# Mutational analysis of a nanobody against a blue copper domain protein

The target is a blue (type 1) copper domain-containing protein from Betaproteobacteria.

Target sequence: MQFKPAALTVKRGDRVVWVNRDVVPHNATADKAFASPAIAPGASWATTVSKPGQHAYVCTLHPMMKATLAVK

Starting nanobody (the binder, numbered sequentially): EVQLVESGGGLVQPGGSLRLSCTTSTSFYIIEDAGWYRQAPGKQRELVASITRGGRTNYADSMKGRFTISRDNARNTVFLEMNNLTTEDTAVYYCNAVLLPGGTVGRDYWGQGTQVTVSS

This is the structural model for those sequences.
Amino acid sequence: MQFKPAALTVKRGDRVVWVNRDVVPHNATADKAFASPAIAPGASWATTVSKPGQHAYVCTLHPMMKATLAVK
Amino acid sequence: EVQLVESGGGLVQPGGSLRLSCTTSTSFYIIEDAGWYRQAPGKQRELVASITRGGRTNYADSMKGRFTISRDNARNTVFLEMNNLTTEDTAVYYCNAVLLPGGTVGRDYWGQGTQVTVSS
């Protein structure tokens, strides 16, 4: 259970997609930047990122699941 | 850096057909969900068709069954078959795809586009 890659760099306006390949639900939550709903096993979620900066995010259901999205 | 590479565009007469292809510049990146978009001069880019990794398709209502999106996962390639073309289909066609290098998070990429010109 991990976000892979743990660090991803994108540009403003890019569409970022999370795919859940585990058998439990996940989410991708970055305080004040984005928050996915629960992403069911086998499902995906996407968002367009517009705010520049470094955004740490977690799965709130699994506290050790952490990653960073850098938006230029 | 990985790129999406479109091919198959060109000049065709009204009523003609073309098949567009989209693949990656390297086999390391796998095409996840993908789609074809087009932009005619003076118009906004619009969705033509999309396809999931599992093969589920979606088409813009205006395509009226003339266009078919498909994929060959063994060749890491997405296709758009365009039939009964009219001058209104003249546009640059862009591939858009999410590329995953074996991970669970990725971003979408856009190809450079391939010109389709329908002219008598």

All structures and binding effects described here are computed predictions, not experimental measurements.

## 1. R53->Q

Binder R53, in CDR2, lies near the like-charged target R21. When R53->Q is applied, predicted binding stays about the same, and the starting design remains the current lead. Q53 makes no stable contact, and the repulsion it removes appears to matter little.

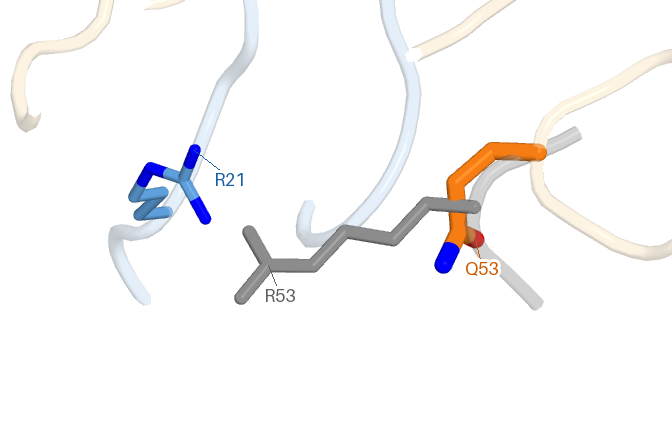
R53->Q with target R21, showing the old side chain in gray, the new one in orange and the target in blue. The close-ups each come from a single predicted structure, whose polar contacts are dashed; some don't hold up in repeat predictions, and the text doesn't count them.

## 2. T104->N

Binder T104, in CDR3, hydrogen-bonds to the backbone of target K4 and V19. T104->N is predicted to benefit binding and is carried forward. N104 keeps these bonds and adds one to the backbone of target Q2, probably because its amide reaches farther than the threonine hydroxyl.

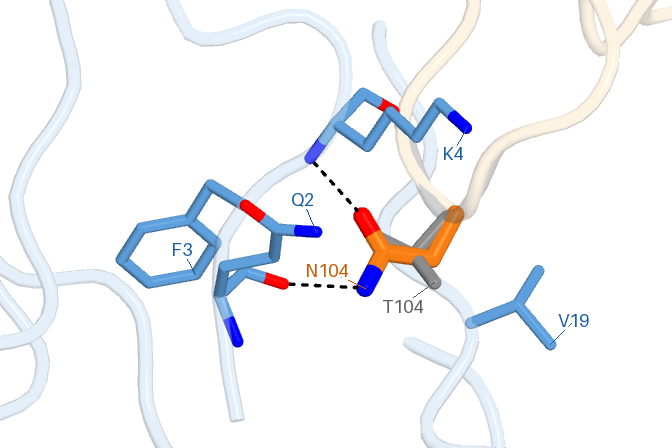
T104->N with target Q2, F3, K4 and V19.

## 3. G106->W

Binder G106, in CDR3, pairs backbone to backbone with V17 in a target strand. With G106->W, the modelled hold on the target loosens sharply, and glycine stays. No reliable binding mode emerges, suggesting that the paired backbones cannot accommodate the bulky indole.

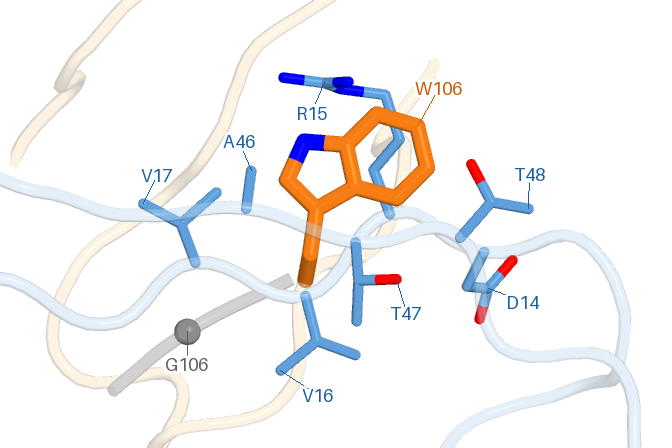
G106->W laid onto the earlier design's pose, with target D14 to V17 and A46 to T48.

## 4. V105->D

Binder V105, in CDR3, rests against target F3, K4 and W18 and shares a backbone hydrogen bond with K4. For predicted binding, V105->D is highly detrimental and is discarded. The variant cannot be placed with confidence, plausibly because burying a carboxylate beside aromatic residues is costly.

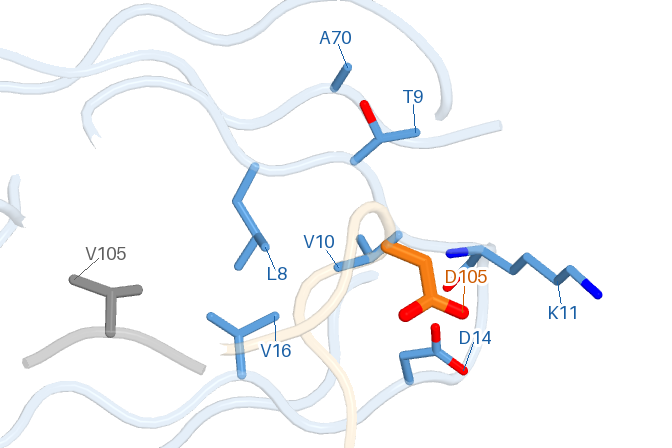
V105->D laid onto the earlier design's pose, with target residues including L8, V10, K11, D14 and V16.

## 5. R107->V

Binder R107, in CDR3, contacts target V10 and D14, forming a salt bridge with the latter. If R107->V is introduced, the computed verdict is an improvement, and the variant becomes the current lead.

V107 only grazes the target, but binder L100 and P101 now meet target V19 and P5, respectively. Binder D108 trades one hydrogen bond to target R15 for a salt bridge, while binder E32 leaves target V19. Valine favors extended backbones, so the gain may come from better seating of the whole loop.

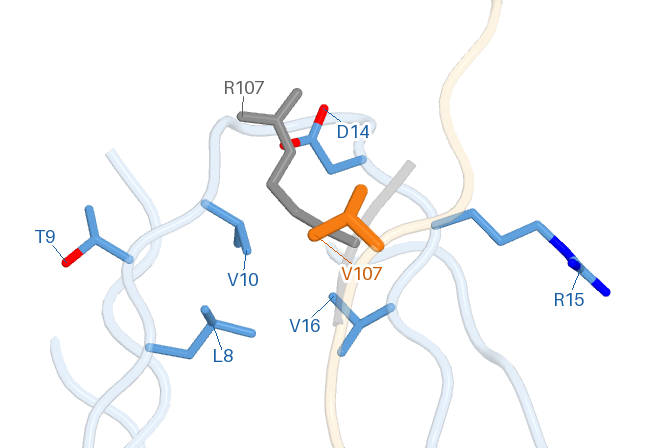
R107->V with target L8 to V10 and D14 to V16.

## 6. G106->V

This step places a small branched side chain on binder G106, the backbone partner of target V17. Grafting G106->V onto the current lead loosens its predicted grip, so the mutation is dropped.

The backbone bond survives, and new contacts include hydrogen bonds from binder Y37 and N96 to target R15. However, binder L100 and P101 lose their packing, which suggests that even a modest side chain shifts the loop.

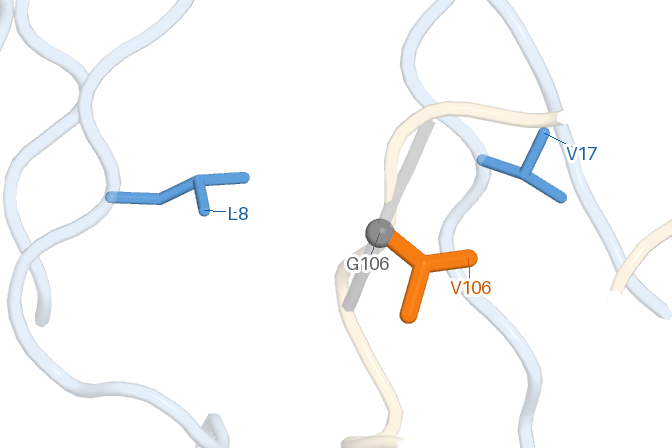
G106->V with target L8 and V17.

## 7. G106->R

Binder G106, still paired with target V17, receives a long, flexible, positive side chain. When G106->R is applied, binding is expected to weaken greatly, and the current lead stands. No dependable complex is obtained, so flexibility apparently does not make up for added bulk.

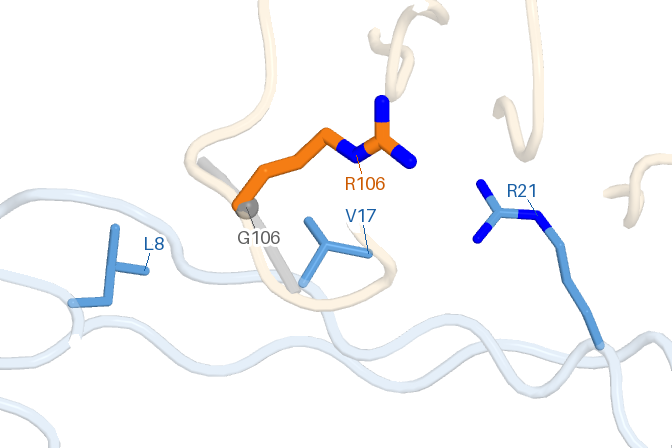
G106->R with target L8, V17 and R21.

## 8. G103->E

Binder G103, in CDR3, hydrogen-bonds through its backbone to target R21. Relative to the current lead, G103->E is predicted to be beneficial and is adopted.

E103 keeps that bond and engages target K4 through packing, a backbone hydrogen bond and a salt bridge. Binder E32 regains contact with target V19 as binder L100 loses it, and binder V105 stops packing against K4. An acidic partner for the lysine plausibly outweighs these losses.

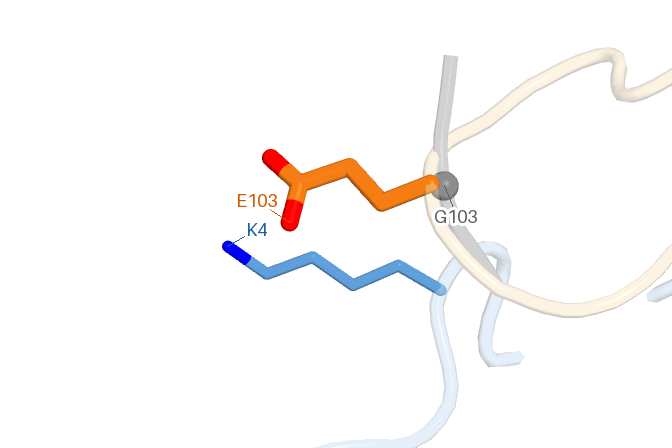
G103->E with target K4.

## 9. P101->L

Binder P101, in CDR3, sits against target P5. With P101->L, the computed hold on the target is essentially unchanged, and proline is retained. L101 reaches target L8 as well as P5, but contacts elsewhere are both gained and lost, and the changes may cancel.

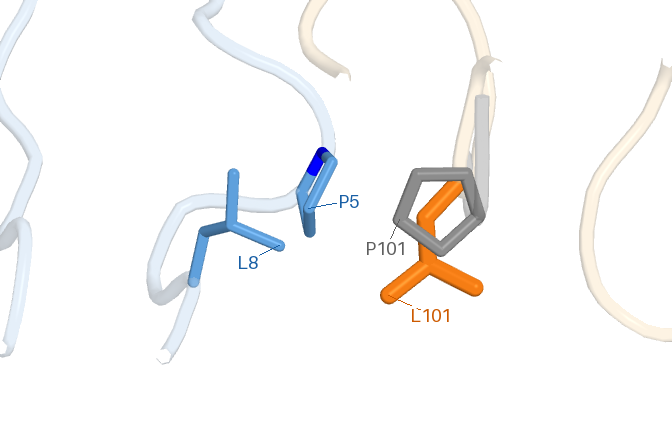
P101->L with target P5 and L8.

## 10. R53->F

An aromatic ring replaces the positive charge of binder R53, near target R21. For predicted binding, R53->F is neutral and is not kept. F53 merely brushes R21, which together with step 1 suggests that this position contributes little.

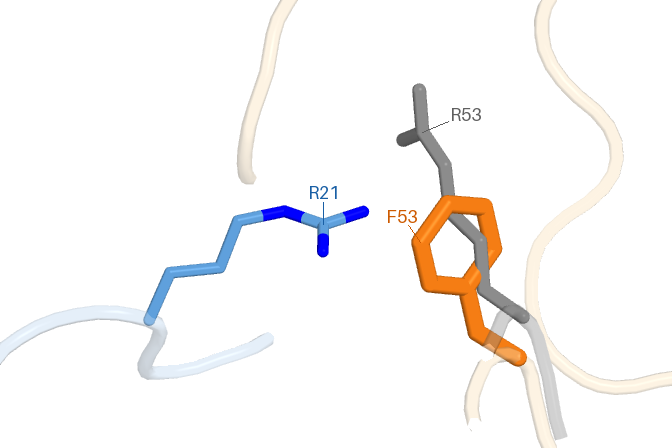
R53->F with target R21.

## 11. G102->P

Binder G102, in CDR3, makes only glancing contact with target K4 and P5. If G102->P is introduced, the prediction is severe impairment, so glycine remains. The variant has no well-defined placement on the target. Proline restricts backbone angles and may prevent a turn that the loop needs.

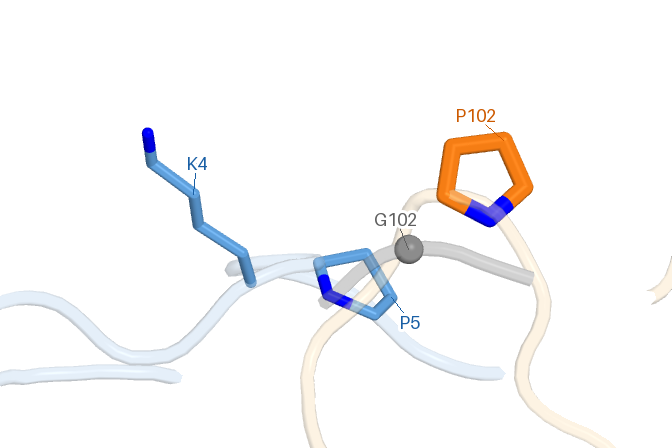
G102->P laid onto the earlier design's pose, with target K4 and P5.

## 12. E32->Y

Binder E32, in CDR1, touches target V19 and forms a salt bridge with target R21. Grafting E32->Y onto the current lead improves its modelled grip, and the mutation is carried forward.

Y32 lies against both V19 and R21, while binder Y109 gains packing and a hydrogen bond with target D14. Binder R53 is no longer close to R21, and binder V107 loses its packing against D14. The broad ring may suit the valine and the long arginine side chain better than a charge pair does.

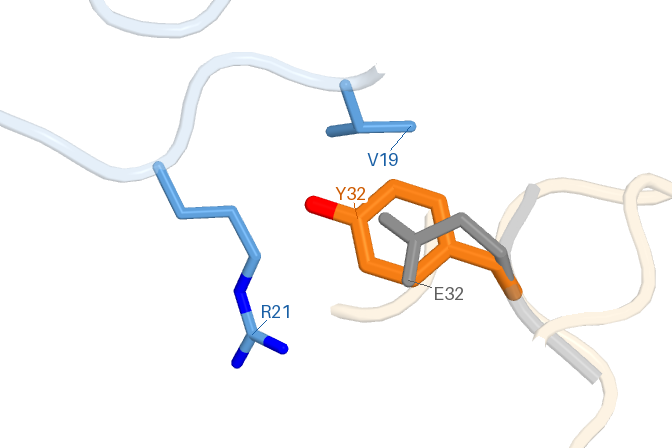
E32->Y with target V19 and R21.

## 13. G106->Y

Binder G106 continues to meet target V17 through its backbone. When G106->Y is applied, predicted binding weakens greatly, and the mutation is rejected.

Y106 keeps the backbone bond and contacts target V17 and V19. However, binder Y32 loses target V19 and R21, and binder V98 loses V17. The new ring seems to displace residues that already cover this surface.

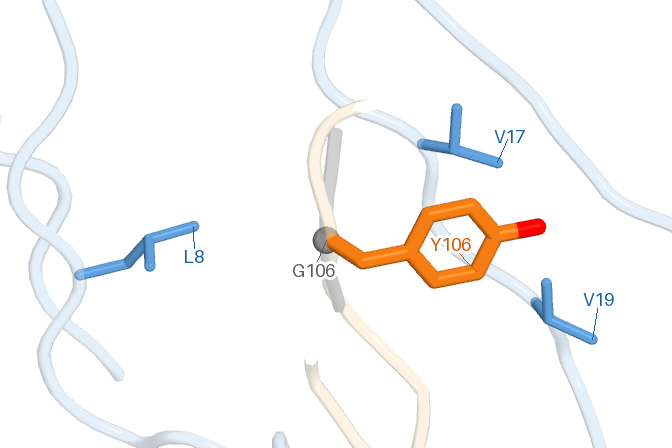
G106->Y with target L8, V17 and V19.

## 14. D108->G

Binder D108, in CDR3, engages target R15 through a backbone hydrogen bond, packing and a salt bridge. D108->G is predicted to be strongly detrimental, and the current lead is unchanged.

Only the backbone bond remains, and binder Y109 loses its contacts with target D14. Loss of the charge pair, perhaps along with a more mobile backbone, probably frees this end of the loop.

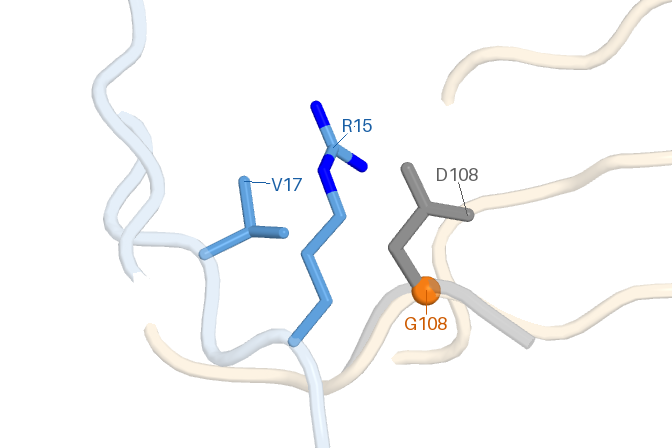
D108->G with target R15 and V17.

## 15. D108->E

This step lengthens binder D108, the salt-bridge partner of target R15, by one methylene group. With D108->E, the expected hold on the target is about the same, and aspartate stays. E108 preserves all three interactions with R15. Binder Y109 again loses target D14, suggesting that the missing acidic side chain is the larger problem in step 14.

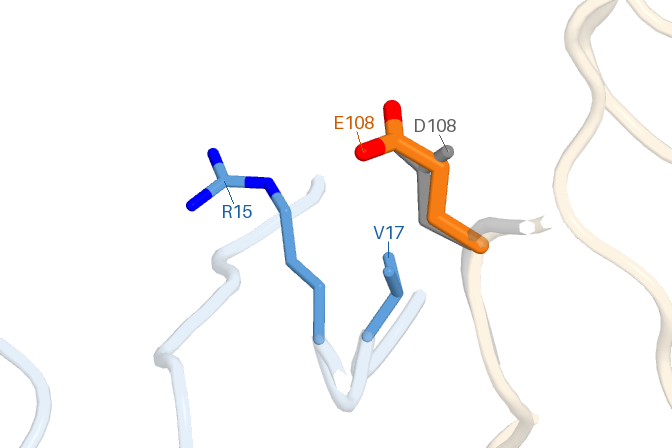
D108->E with target R15 and V17.

## 16. G106->R

Arginine again replaces binder G106, the backbone partner of target V17, now in a binder carrying E103 and Y32. For computed binding, G106->R is again highly detrimental and is discarded. No trustworthy binding mode appears, so the intervening mutations do not seem to make room here.

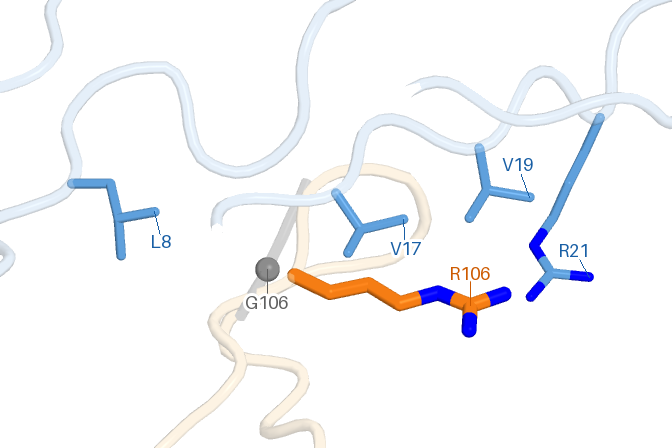
G106->R with target L8, V17, V19 and R21.

## 17. N104->T

Binder N104 hydrogen-bonds to the backbone of target Q2, K4 and V19 and rests against target F3. If N104->T restores the starting residue, the predicted verdict is impairment, so asparagine is retained.

T104 keeps the K4 and V19 bonds but loses Q2 and F3, and binder Y32 and E103 both lose contact with target R21. As in step 2, the longer amide appears to fit better.

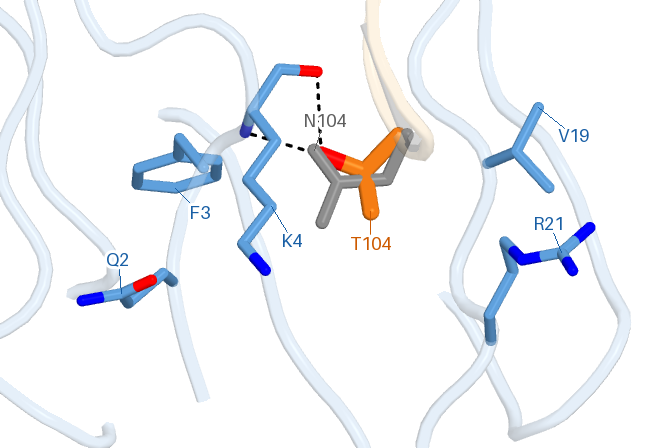
N104->T with target Q2, F3, K4, V19 and R21.

## Final design and target preferences

The best design combines E32->Y, G103->E, T104->N and R107->V and is predicted to bind far better than the starting nanobody, with a confidently modelled interface.

Final sequence: EVQLVESGGGLVQPGGSLRLSCTTSTSFYIIYDAGWYRQAPGKQRELVASITRGGRTNYADSMKGRFTISRDNARNTVFLEMNNLTTEDTAVYYCNAVLLPGENVGVDYWGQGTQVTVSS

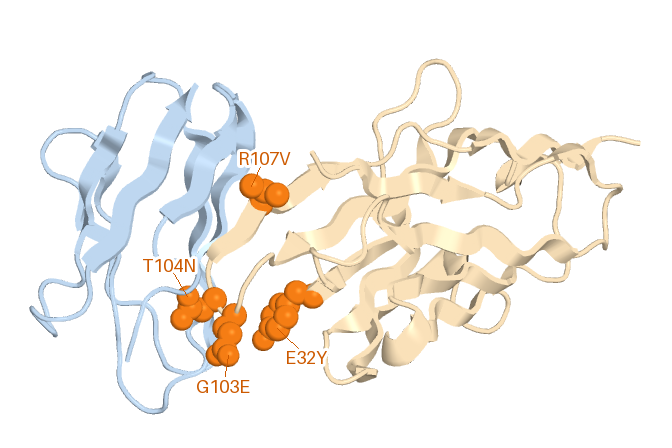
The final complex, with the target in pale blue, the binder in pale orange and side chains that differ from the start as orange spheres.

The predictions favor an extended CDR3 whose backbone, at binder positions 103 to 106 and 108, pairs with target K4, V19, V17 and R15. Along this stretch they favor asparagine at 104 to reach the backbone of target Q2, a nonpolar valine at 105 against target P5 and W18, and valine over arginine at 107. Either acidic residue at 108 serves target R15. Glutamate is preferred to glycine at 103, beside target K4, although its salt bridge does not persist in the final model.

Around this core, the favored arrangement has an aromatic binder Y32 covering target V19 and R21, with binder V98 against target V17. The substitutions tried at binder positions 53 and 101 make little predicted difference.

The predictions argue against replacing binder G106, where valine, arginine, tyrosine and tryptophan all do worse. They also disfavor proline at 102, aspartate at 105 and removal of the acidic side chain at 108. Salt bridges are best judged individually, since the one to target R15 appears important, whereas those from binder positions 32 and 107 are given up with a gain in predicted binding.